An arginine on a loop stands out at this site, a charged residue at the edge of a largely hydrophobic patch. It belongs to the target, a JAB domain-containing protein from Paenibacillus, which is paired here with a 67-residue helical minibinder.

Target sequence: MIYTSSHPQSQISIELDEQVLSAIYKHLTACHPLEGCGILLGECLDNSDIARRWRITEFKPAANRSPNPDRAFTLDPAVWVPCSLSPRLLGIVHNHPVSAPVPSLEDLKQLQSFGALIRIYMIVATEHKNPPNHSLYGVQSGEDLTYLLMKLQEH

Starting binder: METREERLYREDAAMLDRRIDELEREIAAADGDDERERRERIARALRALLSQAEQFLAEEEARRRRQ

The two are predicted to dock like this:
Amino acid sequence: MIYTSSHPQSQISIELDEQVLSAIYKHLTACHPLEGCGILLGECLDNSDIARRWRITEFKPAANRSPNPDRAFTLDPAVWVPCSLSPRLLGIVHNHPVSAPVPSLEDLKQLQSFGALIRIYMIVATEHKNPPNHSLYGVQSGEDLTYLLMKLQEH
Amino acid sequence: METREERLYREDAAMLDRRIDELEREIAAADGDDERERRERIARALRALLSQAEQFLAEEEARRRRQ
């Protein structure tokens, strides 16, 4: 699957292997009705000033360490710490058990803690399991070291 | 008596403390601004997780003392 930015001055392209998507769906539907999470790893295909292309080739599931797993997630540090140091780190994924795959205010607040480390933020809506739907977001830098999410268009 | 969840958070905090100490030493020894800044970003993200784990443990300790 391929996801792209609609902005003409900043072209972003994300490739997601179907086997990786299947693994993501399998893990997160098994976590439902709780939030699950994991880490997206892969490769940079092109990183010019005009075009940036990445391919997600690996999903690492992580236990949700949140004390409120029905409505929040915290990546298991035993998984997150080694991945945060890896040059293959691309992003993270979690599910919304009930709501659409759109970032909540709490998701955006949490993003501020790790947004500098990732390029991709993925949300899977797991209420409907055949198949679940999802959205991918690119992480954008805002003013004063803030981070924003821009929805990417699936092709 | 410590719960399983408290034990996991204590283990998380210990691992995070160790990794942050390693990053701080690497930051001090870094040969350039780009490498130092990258490690500083990682250290800040890990400190946020450490703070979260410590807050959970402190809240559980306080709850236990009220019982």

Every structure and binding effect described here is inferred by computation, and none has been measured.

The arginine is the target's R65. At the start, the binder's first helix meets it through D12, which forms a salt bridge, and Y9, which hydrogen-bonds to its backbone. Farther along, the binder's M15 and R19 lie over the target's P77, V81 and L85. The second helix covers a stretch that includes the target's W80, F114, A116 and L117, and reaches back to its P67. Each new design is made from the incumbent, the best design so far, and compared with it.

## Design 1: L16Q

The binder's L16, on the first helix, only grazes the target's P77 and V81. Assuming the binder acquires L16Q, the complex is predicted to be much less stable.

The variant has no reliable placement on the target, so its contacts cannot be read. A polar amide probably suits these nonpolar neighbours poorly, and the leucine may also help hold the binder's helices together. The starting design remains the incumbent.

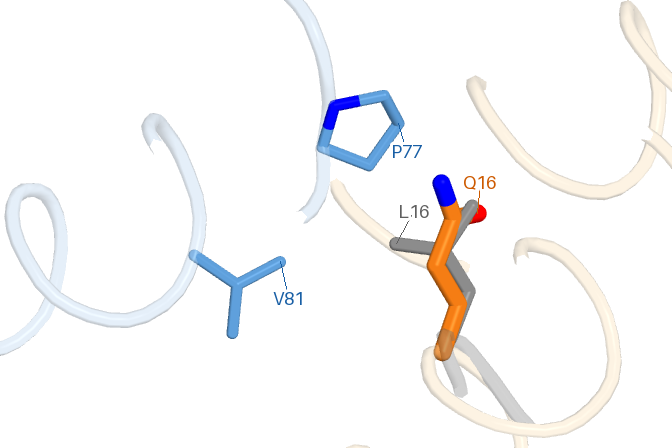
L16Q is laid onto the earlier pose near the target's P77 and V81, with the old side chain gray, the new one orange and target residues blue. These views use one predicted model apiece and draw its polar contacts as dashes; the discussion ignores those that don't recur across predictions.

## Design 2: A48R

A48, on the binder's second helix, sits just within reach of the target's S113. With A48R, the binder is expected to bind less readily.

The arginine rests against S113 and hydrogen-bonds to the backbone of the target's Q112, but the whole binder shifts. Its first helix picks up contacts with P77 and V81 while losing both the salt bridge and the backbone hydrogen bond to R65. Making room for the long side chain seems to cost more than the new bond repays, and the mutation is dropped.

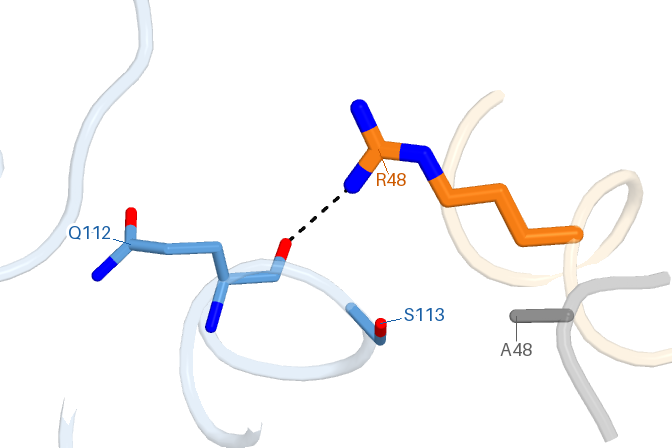
A48R is shown with the target's Q112 and S113.

## Design 3: F56W

The next change is F56W, on the second helix, where the binder's phenylalanine leans on the target's P67. What follows in the prediction is stronger binding.

The tryptophan keeps the same partner. Proline rings sit well against aromatic faces, and the broader indole plausibly covers this one more fully. Elsewhere, the binder's I42 gains the target's S84, while its M15 loses V81 and its A45 loses L117. F56W is carried forward in the new incumbent.

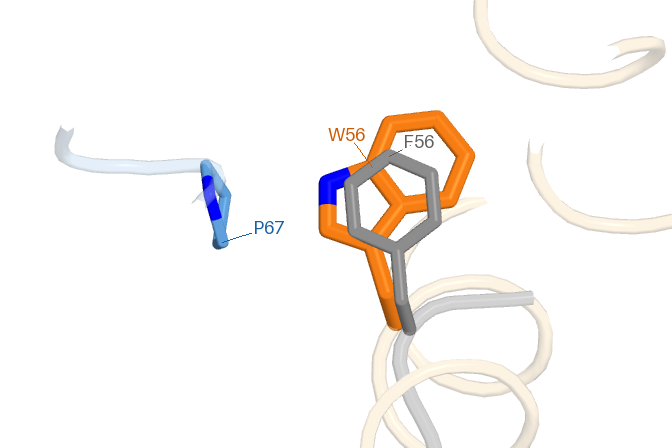
F56W is shown beside the target's P67.

## Design 4: A48L

The binder's A48 still makes only glancing contact with the target's S113. If A48L is introduced, predicted binding weakens sharply.

The model no longer settles on a bound arrangement. Leucine carries no charge, so the difficulty shared with arginine may be size, with the target's surface too close to admit a larger group. The alanine stays.

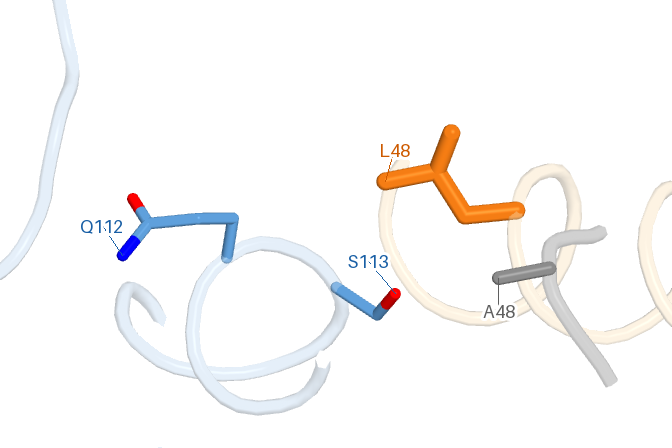
A48L is shown with the target's Q112 and S113.

## Design 5: A48T

A48T puts a small polar residue in place of the same binder alanine, next to the target's S113. The resulting complex is predicted to be far less stable.

Again there is no dependable pose. A hydroxyl might seem a natural partner for serine, but threonine branches close to the backbone and is less comfortable in a helix than alanine. All three replacements are consistent with a cramped position, where only the flexible arginine finds a way out, by displacing the binder. The incumbent is unchanged.

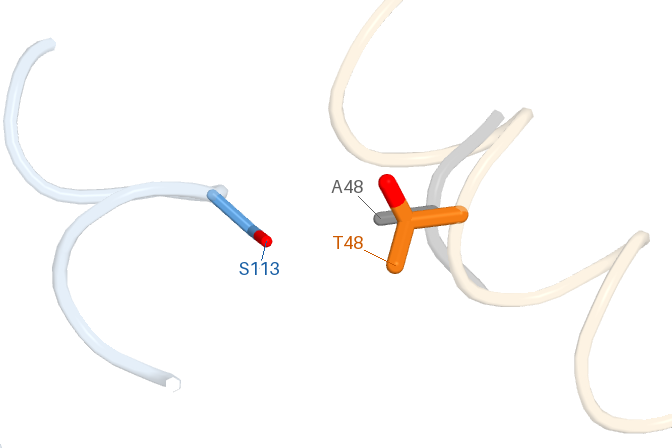
A48T is shown next to the target's S113.

## Design 6: M15I and A45L

This design pairs M15I on the first helix with A45L on the second. The binder's M15 touches the target's P77 and A78, and its A45 lies against F114. With both mutations, the binder is expected to engage the target much less readily.

No trustworthy complex emerges, and the two effects cannot be separated. Leucine may be too large where an alanine already meets the aromatic ring, or isoleucine may fit differently from the flexible methionine. The pair is set aside.

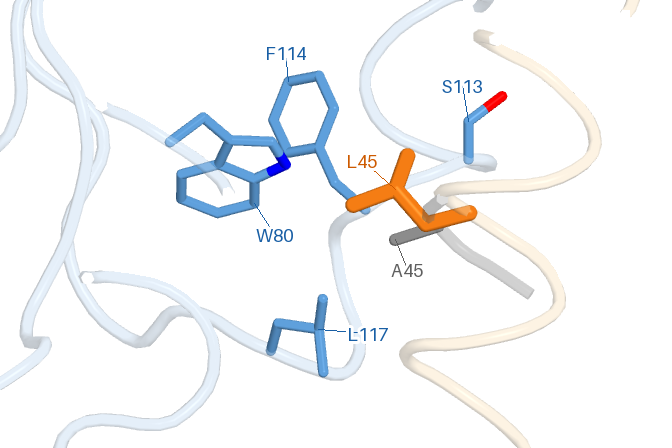
A45L is shown among the target's W80, S113, F114 and L117.

## Design 7: A48Y and L49Y

The binder is changed by A48Y and L49Y, neighbours on the second helix. A48 brushes the target's S113, and L49 sits against its W80. The computed consequence is a large loss of binding.

The binder's position becomes uncertain. Two added rings probably crowd this face of the helix. Tyrosine at 48 could be enough, given the earlier substitutions there, so little can be said about position 49 alone. Neither mutation is kept.

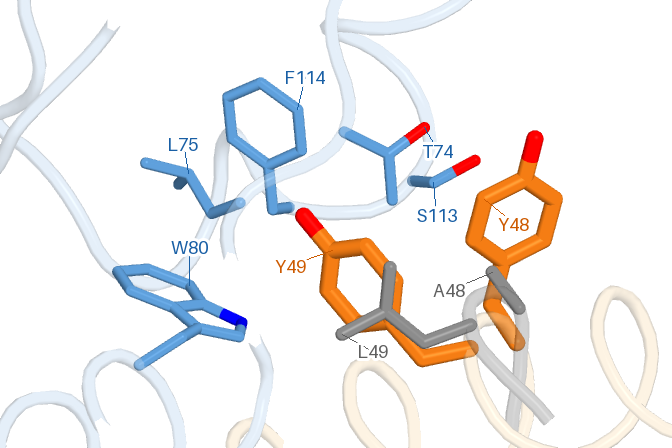
A48Y and L49Y are shown with the target's T74, L75, W80, S113 and F114.

## Design 8: Y9W

Y9, early in the binder's first helix, hydrogen-bonds to the backbone of the target's R65. If Y9W is introduced, binding is predicted to improve greatly.

The tryptophan preserves a hydrogen bond to that backbone and also lies against the target's P67. The binder's W56 now extends to R65 and T74, and its M15 regains V81. An indole offers both a hydrogen-bond donor and a wide nonpolar face, and the two tryptophans appear to hold this loop together. The design carrying Y9W and F56W becomes the incumbent.

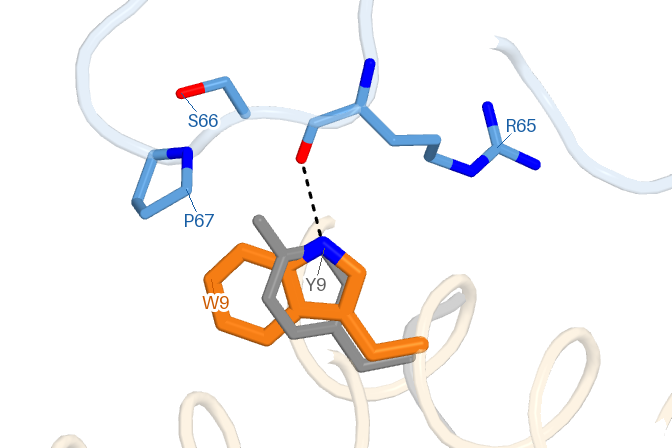
Y9W is shown against the target's R65, S66 and P67.

## Design 9: M15W and R38F

Here M15W comes with R38F. The binder's M15 covers the target's P77, A78 and V81, while R38, on the second helix, just reaches L85. Assuming the binder takes both, the modelled complex is much less stable.

The variant cannot be placed with confidence. Tryptophan may overfill the space that methionine occupies, and losing the arginine may disturb the binder's own structure or the interface rim. Neither mutation can be singled out, and both are discarded.

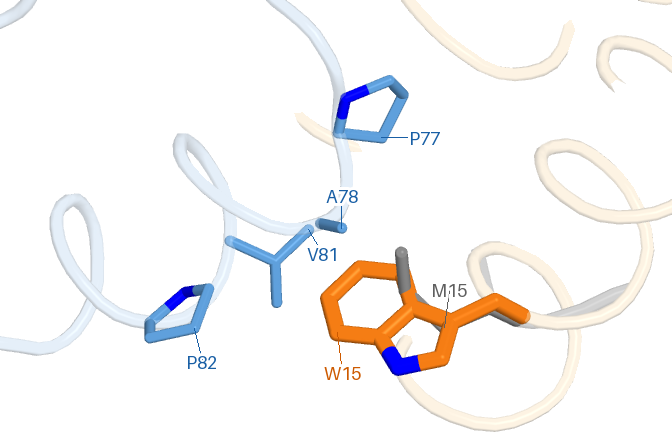
M15W is laid onto the earlier pose near the target's P77, A78, V81 and P82.

## Design 10: R19F

The binder's R19, on the first helix, lies across the target's V81 and L85. Once it carries R19F, the binder is predicted to bind far less readily.

Phenylalanine touches the same residues, and the only listed loss is between the binder's M15 and V81. The contacts do little to explain so large a drop. A rigid ring may fit badly even among hydrophobic partners, where the arginine could bend aside. The incumbent stands.

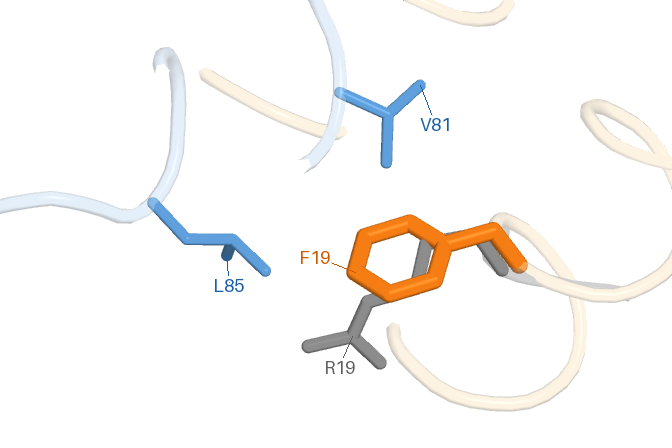
R19F is shown with the target's V81 and L85.

## Design 11: L8Y

The mutation is L8Y, at a binder leucine that rests along the target's R65. What follows for computed binding is severe impairment.

No credible docking remains. Tyrosine can stack with arginine, but here it might crowd a residue already engaged by the binder's W9, D12 and W56. The leucine is retained.

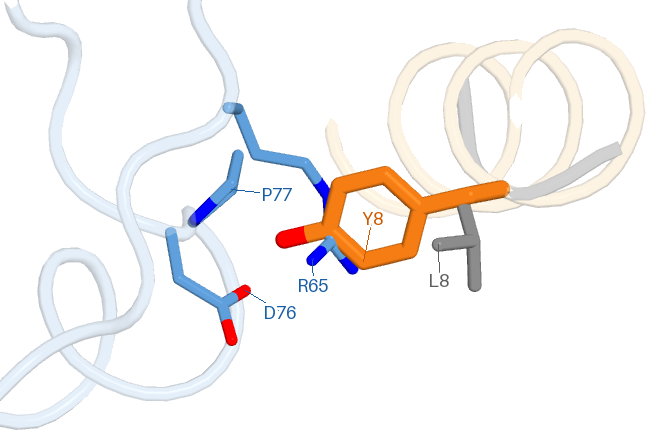
L8Y is laid onto the earlier pose near the target's R65, D76 and P77.

## Design 12: L8A and A45G

L8A and A45G both shorten binder side chains, the first facing the target's R65 and the second its F114 and L117. If they are introduced together, binding is expected to weaken greatly.

The model finds no convincing pose. Both mutations remove nonpolar surface, and glycine also tends to loosen a helix, so either could be responsible. The incumbent keeps L8 and A45.

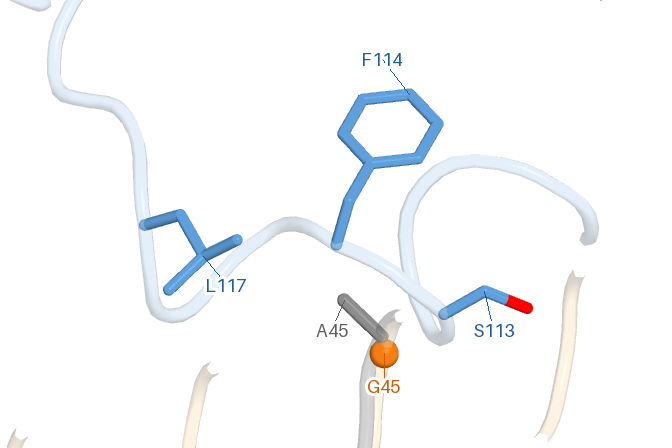
A45G is laid onto the earlier pose near the target's S113, F114 and L117.

## Design 13: A43V

A43, on the binder's second helix, has no consistent partner on the target. With A43V, the complex is predicted to be about as stable as before.

Valine also stays clear of the target, although the neighbouring I42 loses its contact with the target's S84. The position probably lies too far from the interface for a small change to matter. The mutation is not adopted.

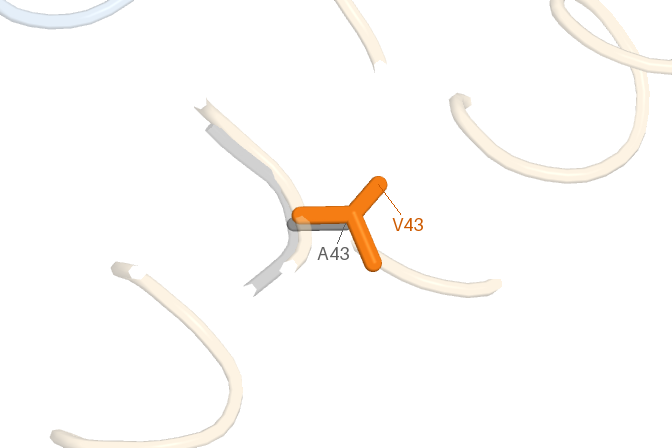
A43V is shown, with no target residue close enough to be drawn.

## Design 14: R41W

The binder's R41, on the second helix, touches the target's A116. Given R41W, the binder is expected to bind much as it did.

The tryptophan keeps A116 and reaches the target's L145 and Y147, while the binder's I42 gains L117. These extra contacts bring no clear benefit, perhaps because they lie at the rim, where the ring may stay partly exposed. The incumbent keeps its arginine.

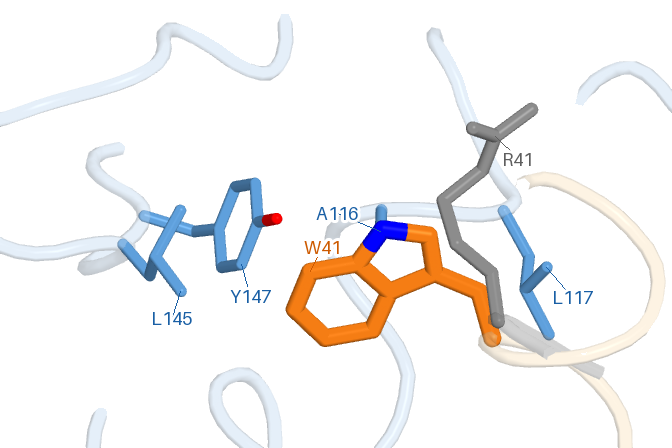
R41W is shown with the target's A116, L117, L145 and Y147.

## Design 15: M15I and R19A

The binder is changed by M15I and R19A, one turn apart on the first helix. M15 meets the target's P77, A78 and V81, and R19 meets V81 and L85. The predicted result is enhanced binding.

Isoleucine keeps the methionine's partners, and alanine retains only V81. On the second helix, the binder's I42 gains L117 and its L49 loses W80. More compact side chains may let the first helix seat better, which would fit the poor showing of R19F, but neither mutation is tested alone. The result also casts suspicion on A45L in design 6, although the background differs. Both mutations enter the incumbent.

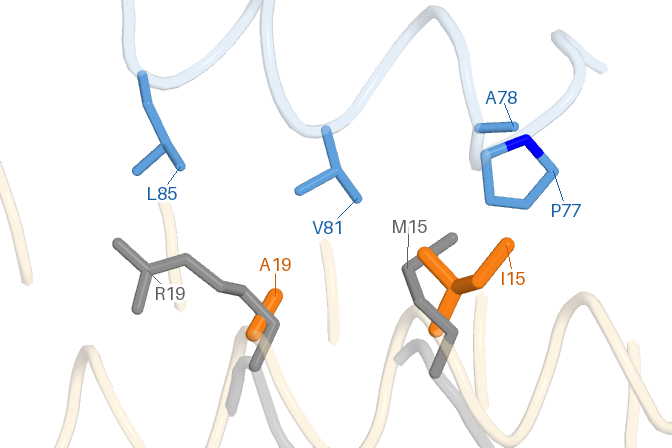
M15I and R19A are shown with the target's P77, A78, V81 and L85.

## Design 16: D12F

The binder's D12 forms the salt bridge with the target's R65 and touches P77, but also sits near the like-charged D76. If D12F is introduced, modelled binding weakens sharply.

The binder no longer adopts a well-defined pose. Any relief from repulsion is apparently outweighed by losing the salt bridge, by forcing a ring into a charged spot, or by both. The aspartate stays.

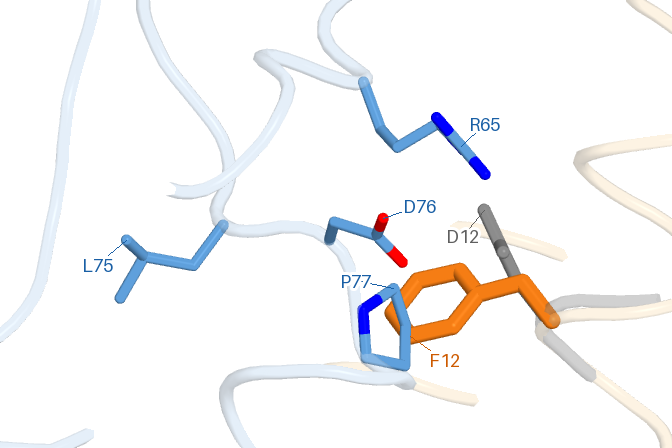
D12F is laid onto the earlier pose near the target's R65, L75, D76 and P77.

## The resulting binder

The best design overall is design 15, which carries Y9W, M15I, R19A and F56W. Its interface is modelled with confidence, and it is predicted to bind far better than the starting design.

Final binder: METREERLWREDAAILDRAIDELEREIAAADGDDERERRERIARALRALLSQAEQWLAEEEARRRRQ

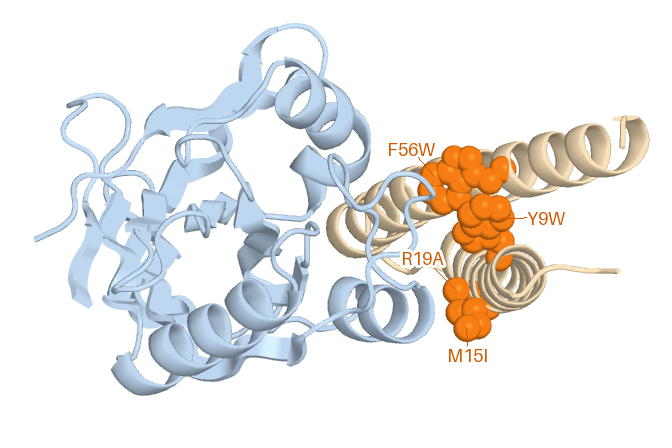
The whole final complex is shown with the target pale blue, the binder pale orange and the side chains that differ from the start as orange spheres.

## What the target wants

The predictions favor a firm hold on the target's loop from R65 to P67. Tryptophans at binder positions 9 and 56 give the clearest individual gains, covering P67 while W9 hydrogen-bonds to the backbone of R65. They work alongside L8, which flanks the arginine, and D12, which pairs with its charge. Aromatic replacements at 8 or 12 are strongly disfavored.

Over the target's P77, A78 and V81, the predictions favor compact nonpolar residues: isoleucine at binder position 15 together with alanine at 19, and leucine kept at 16. Glutamine at 16 and phenylalanine at 19 are best avoided. The binder's L23, I42 and L46 continue this hydrophobic surface across V81, L85 and L117, and its R38 hydrogen-bonds to the backbone of L85.

Facing the target's S113 and F114, the predictions favor keeping alanine at binder positions 48 and 45, though the evidence for 45 comes only from paired mutations. Positions 41 and 43 tolerate the changes tried without gaining from them. Added bulk is predicted to pay off on the loop, while along the helical patch it is at best neutral and usually costly.